# Reading the interface of a minibinder with a DUF6491 family protein

The starting design is a 76-residue minibinder that lays its first strand alongside a strand of its target, a DUF6491 family protein from Simiduia. Every structure and outcome here is a computer prediction, not a laboratory measurement.

Target sequence: MRAFKTLLLLLSLGCFLNQAHAESSSKPDYHFDELKSVSSIRASDVNGWGRINDQVLVTGRTASRKYILVLARPDHDLAFSTALGVTSNAGRVAVKFDEVYAGNSAIRVGNRIMMIYEVKGSAAMKQARALFELRDCESQKDADCSSFEKTVEDTTVPAPESKAQR

Starting design: MTIKELLEKLGFKPSENLRPIPPKDPSKAYFLIVREPDSDSPSNSVTLEIYKDENGEYKAKIIDTGEVYTLTEPFN

In silico complex, binder last:
Amino acid sequence: MRAFKTLLLLLSLGCFLNQAHAESSSKPDYHFDELKSVSSIRASDVNGWGRINDQVLVTGRTASRKYILVLARPDHDLAFSTALGVTSNAGRVAVKFDEVYAGNSAIRVGNRIMMIYEVKGSAAMKQARALFELRDCESQKDADCSSFEKTVEDTTVPAPESKAQR
Amino acid sequence: MTIKELLEKLGFKPSENLRPIPPKDPSKAYFLIVREPDSDSPSNSVTLEIYKDENGEYKAKIIDTGEVYTLTEPFN
């Protein structure tokens, strides 16, 4: 009985280690410290849409305030869709609760919103687009990303007035 | 009118495959954002707020103008 319990504990430890190594680390990680994340936006802030890539969308009422929506998974139909559906609850669109639907999608499963970044102004939007493009390049094996690294450097918003705390 | 008929009235050419997701809860809003296909302008779009009013009728509100239309079969 003691030897059997010890064997079960060793097996469960092994399973935990294997599970940690099996996590899906191969997908692009769209966490950016340079960008301001928010947990929700007002539903009235949803107006117009564009795409950065098949997993990342832009919406917003004004050029001075846009929101980037990072979806749970890529949807290749976004490049060919003319319509986009967005859910809301109690007047808000919330991270991990609300979903996006491509209007031309043959698959009628919602795509969960995993992150929302608030982006103020065209310079900040250029910086944001450059960050996503560099991250997409970095997710490719053996890609030369030096031109994207330069673009990120060239589009960085000057630190003294806005984002830097140092 | 249907959502497709409203979009055509507004000068958009909706895809024949357009299948908007109907709201499950009448207290929730569903936003349908439509871009004009083949447009040279990325700002050429319309956003419809689709909701069920107190009389049980479906409405589409054009966000930019505030105009409201009654939908008879908004999601078919």

Binder residues Phe31, Ile33 and Arg35 form backbone hydrogen bonds with target Val86, Leu84 and Thr82, respectively. On the binder's second strand, Thr47 meets the target loop carrying Asn47 and Gly48. Below, residues belong to the binder unless marked as the target's.

## The paired strand

Step 1. Phe31 rests its ring against target Ala43. What happens when the mutation Phe31 to Tyr adds a hydroxyl?

Result: Predicted binding is essentially unchanged, and Phe31 stays. Tyrosine also reaches target Val86 and Ser88, while Asp64 loses a hydrogen bond to target Asn47. Touching more residues need not bring a net gain.

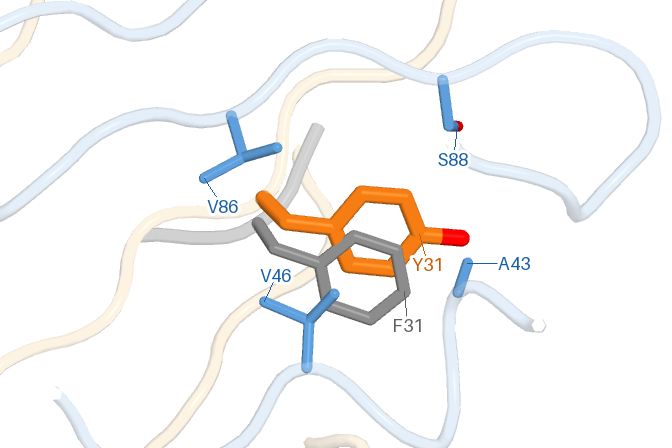
Phe31 to Tyr, with the old side chain gray, the new one orange, and target Ala43, Val46, Val86 and Ser88 blue. Throughout, dashed lines are the polar contacts of just the one model drawn; the text goes by what most predictions agree on, which may be fewer bonds.

Step 2. How does Phe31 to Ile fare, replacing the same ring with a branched aliphatic side chain?

Result: Predicted binding is improved, making this the best design so far. Isoleucine keeps the backbone bond and touches target Val46 and Val86 as well as Ala43. Its shape probably suits this small hydrophobic patch better than a flat ring does.

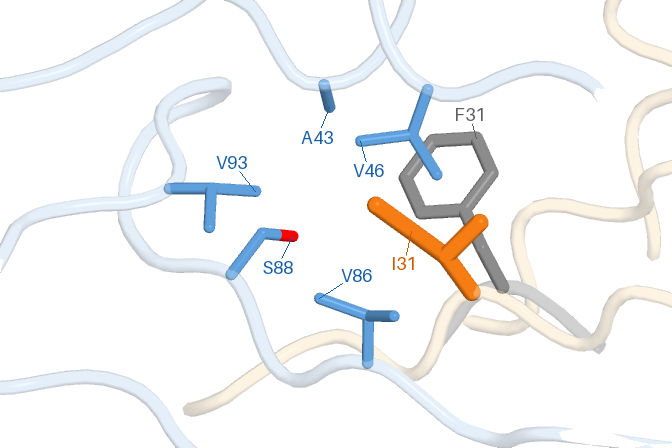
Phe31 to Ile, beside target Ala43, Val46 and Val86.

Step 3. Ile31 now sits among those three nonpolar target residues. What does Ile31 to Lys do?

Result: The mutation is predicted to destabilize the complex, so Ile31 stays. Lysine hydrogen-bonds to the backbone of target Ala43 but loses side-chain contact with target Val86. The new bond probably cannot repay the cost of placing a charge in nonpolar surroundings.

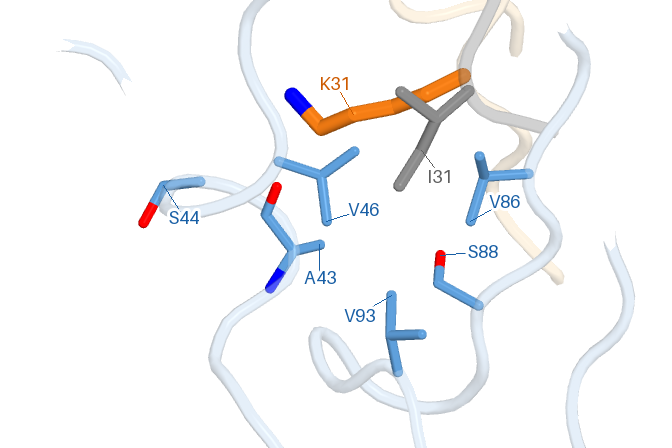
Ile31 to Lys, near target Ala43, Ser44, Val46 and Val86.

## The flanking loops and second strand

Step 4. Asp64, in a loop, hydrogen-bonds to target Asn47. What follows from Asp64 to Val?

Result: The variant is expected to be a stronger binder, and Val64 is carried forward. The old bond gives way to one from the Val64 backbone to target Arg61. Since that bond does not use the side chain, the benefit may come from how the loop settles.

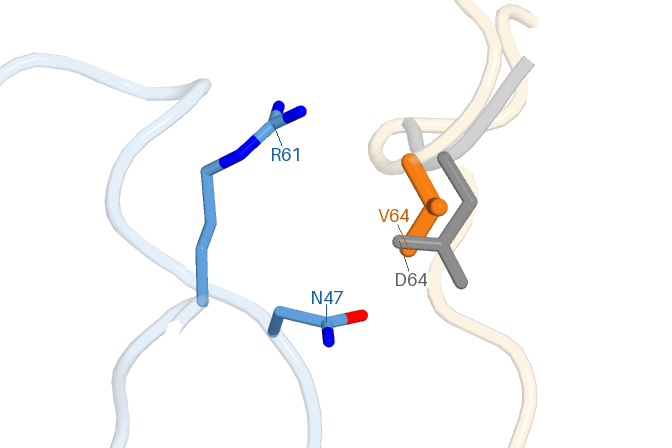
Asp64 to Val, with target Asn47 and Arg61.

Step 5. Ile21 lies against target Arg108. Lys28 touches target Ser88, hydrogen-bonds to the backbone of target Phe97 and forms a salt bridge with target Asp98. What do Ile21 to Pro and Lys28 to Arg do together?

Result: Predicted binding is about the same, and neither is kept. Proline contacts target Tyr101 and Arg108, while arginine retains the salt bridge and lies against target Asn89 and Phe97. The pair may simply exchange comparable interactions.

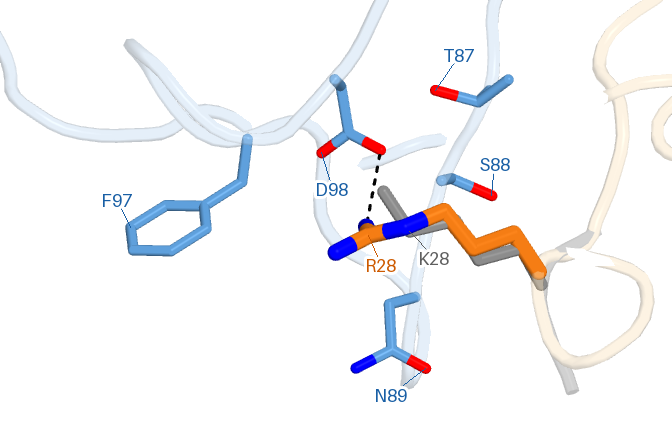
Lys28 to Arg, among target Ser88, Asn89, Phe97 and Asp98.

Step 6. Thr47 nestles against target Val46 and Asn47, with hydrogen bonds to target Asn47 and the backbone of target Gly48. How does Thr47 to His compare?

Result: Predicted binding is reduced, and Thr47 remains. Histidine still bonds to target Gly48 but loses the bond to target Asn47 and the contact with target Val46. The ring seems to fit this loop less well than a small hydroxyl-bearing side chain.

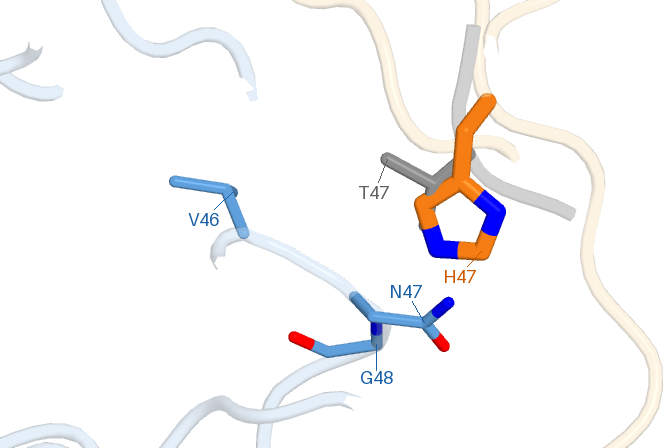
Thr47 to His, facing target Val46, Asn47 and Gly48.

Step 7. Pro23 leans on target Thr87, while Glu49 only grazes target Ala43 and Ser88. What comes of combining Pro23 to Tyr with Glu49 to Asp?

Result: The pair leaves predicted binding essentially unchanged and is set aside. Tyrosine meets the same threonine and aspartate stays at the margin, so neither appears to find a new partner.

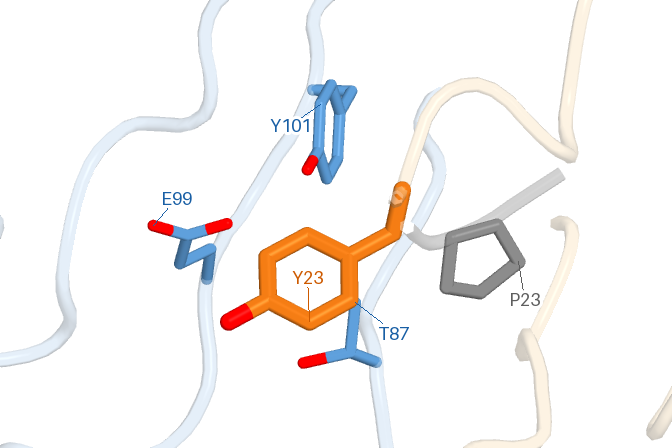
Pro23 to Tyr, near target Thr87, Glu99 and Tyr101.

## Side chains along the two strands

Step 8. Tyr30 covers target Gly85. What is the effect of removing its hydroxyl with Tyr30 to Phe?

Result: Predicted binding holds about level, and Tyr30 stays. Phenylalanine still covers the glycine and also meets target Tyr101, suggesting that the hydroxyl contributes little.

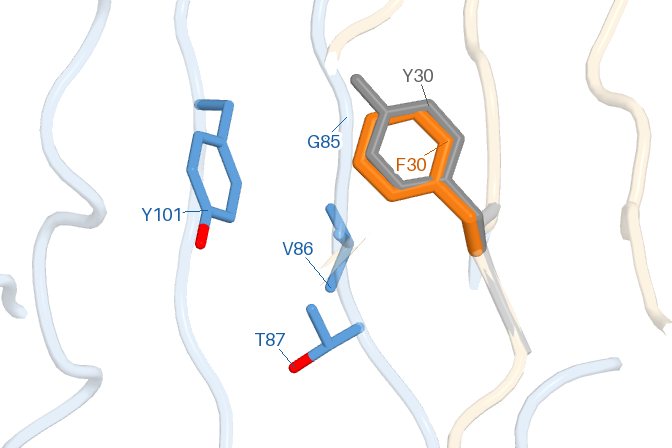
Tyr30 to Phe, with target Gly85, Val86, Thr87 and Tyr101.

Step 9. Ile33 fits against target Val46, Gly48 and Trp49. What happens when Ile33 to Val removes one carbon?

Result: This is expected to be a weaker binder, so Ile33 is retained. Valine preserves the backbone pairing but no longer reaches target Val46, probably leaving a gap in the hydrophobic packing.

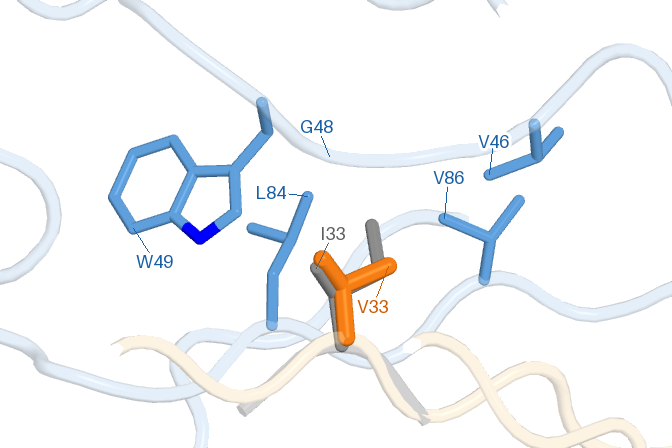
Ile33 to Val, beside target Val46, Gly48, Trp49 and Leu84.

Step 10. Glu49 has only glancing contact with target Ala43 and Ser88. How does the much bulkier Glu49 to Trp fare?

Result: It is predicted to diminish binding and is dropped. Tryptophan finds no consistent partner on the target. The contacts do not explain why the outcome is worse.

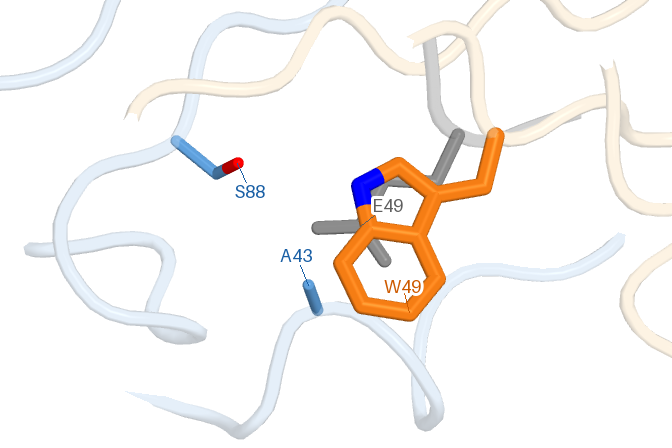
Glu49 to Trp, with target Ala43 and Ser88.

Step 11. Thr47 still hydrogen-bonds to target Asn47 and Gly48. What about Thr47 to Ile, which keeps the branching but has no hydroxyl?

Result: Predicted binding is reduced, and threonine again stays. Isoleucine touches target Asn47 but makes neither hydrogen bond. Taken with the histidine variant, this suggests that both the size and the polar group of threonine matter.

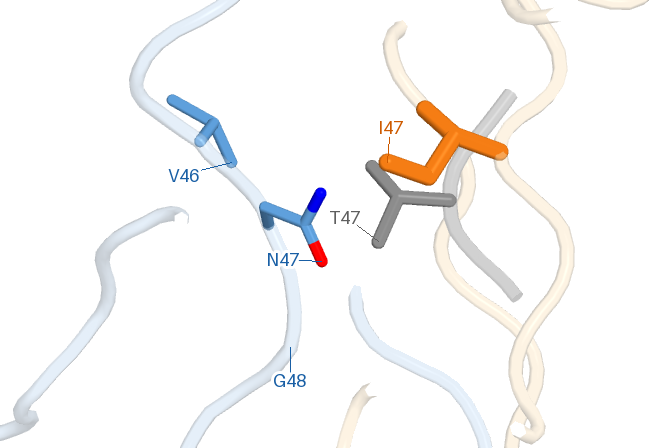
Thr47 to Ile, facing target Val46, Asn47 and Gly48.

## The outer loops and the hydrophobic patch

Step 12. Asn17 brushes target Asn104. What does lengthening it through Asn17 to Gln do?

Result: No real change in binding is predicted, so Asn17 remains. Glutamine only skims target Gly103 and Asn104, probably too lightly to matter.

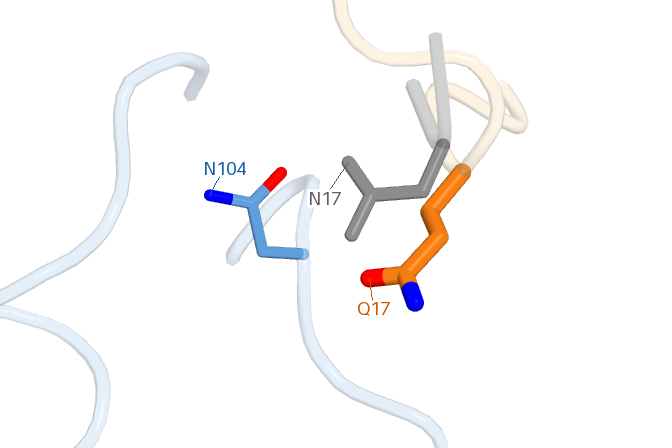
Asn17 to Gln, near target Asn104.

Step 13. In separate loops, Ser27 makes faint contact with target Asn89, as Pro42 does with target Trp49. What happens with Ser27 to Gly and Pro42 to Met together?

Result: The pair is predicted to boost binding greatly and gives the new best design so far. Gly27 forms a backbone hydrogen bond with target Ala90. Met42 settles against target Gly48, Trp49, Val58, Thr59, Gly60 and Lys66. The gain comes even though Lys28 loses its salt bridge to target Asp98.

Glycine's flexibility may let the strand pairing extend, while the long, pliable methionine probably fills space that proline cannot reach. Neither mutation is tested alone, so the credit cannot be divided.

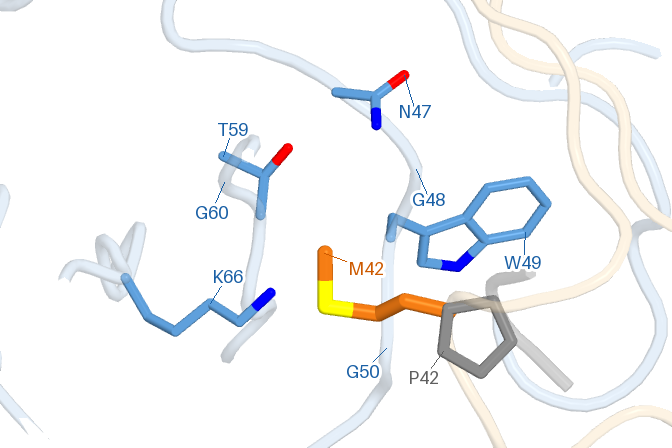
Pro42 to Met, among target Gly48, Trp49, Thr59, Gly60 and Lys66.

Step 14. Pro20 sits just within reach of target Arg108. What follows when Pro20 to Glu puts a negative charge there?

Result: Predicted binding is reduced, and Pro20 is kept. Glutamate forms no salt bridge, and neighbouring Ile21 loses its contacts with target Tyr101 and Arg108. Proline's rigidity may help hold that neighbour in place.

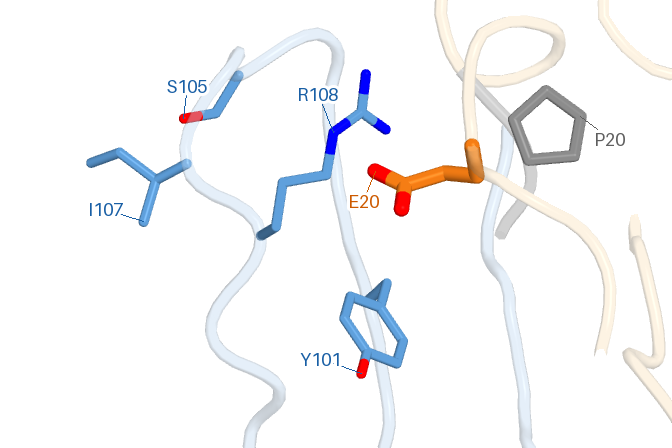
Pro20 to Glu, near target Tyr101, Ser105, Ile107 and Arg108.

Step 15. Ile31 still contacts target Ala43, Val46 and Val86. How does Ile31 to Lys fare now that Gly27, Met42 and Val64 are present?

Result: It is predicted to destabilize the complex severely, and Ile31 stays. Lysine again bonds to the backbone of target Ala43, but now loses side-chain contact with both target valines. The bond from Val64 to target Arg61 also disappears. As before, a charge seems poorly suited to this patch.

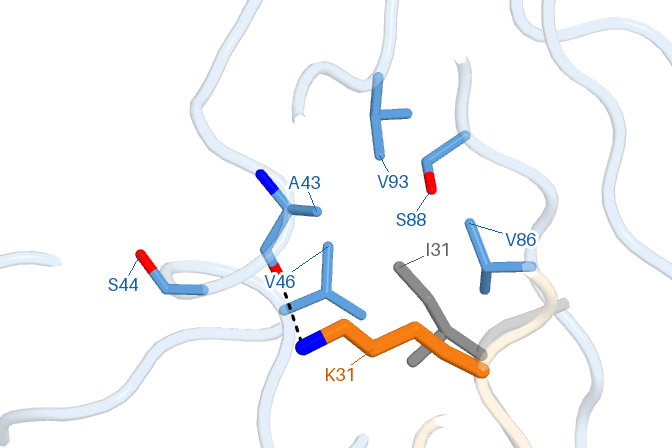
Ile31 to Lys, with target Ala43, Val46, Val86 and Val93.

## The whole interface

The best design overall comes from step 13 and carries Ser27 to Gly, Phe31 to Ile, Pro42 to Met and Asp64 to Val. It is expected to be a much stronger binder than the starting design, and its interface is predicted with confidence.

Final design: MTIKELLEKLGFKPSENLRPIPPKDPGKAYILIVREPDSDSMSNSVTLEIYKDENGEYKAKIIVTGEVYTLTEPFN

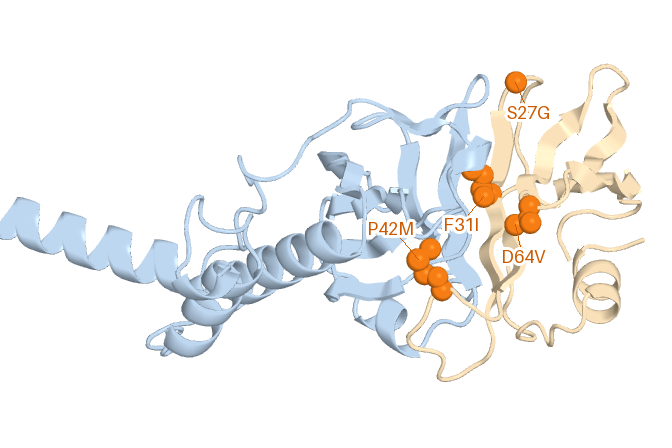
The final complex, with the target pale blue, the binder pale orange and side chains that differ from the start as orange spheres.

The predictions favor a binder strand that pairs with the target's backbone from Thr82 to Ala90 and presents branched hydrophobic side chains: Ile31 toward target Ala43, Val46 and Val86, and Ile33 toward target Val46, Gly48 and Trp49. Beside it, they favor a small hydrogen-bonding threonine at position 47 and valine over aspartate at 64. They also favor the combination of a flexible Gly27 with Met42 reaching the surface around target Trp49.

They argue against lysine at 31, shortening Ile33, replacing Thr47 with something larger or nonpolar, tryptophan at 49, and trading Pro20 for glutamate. The substitutions tried at positions 17, 21, 23, 28 and 30, some only in pairs, make little predicted difference.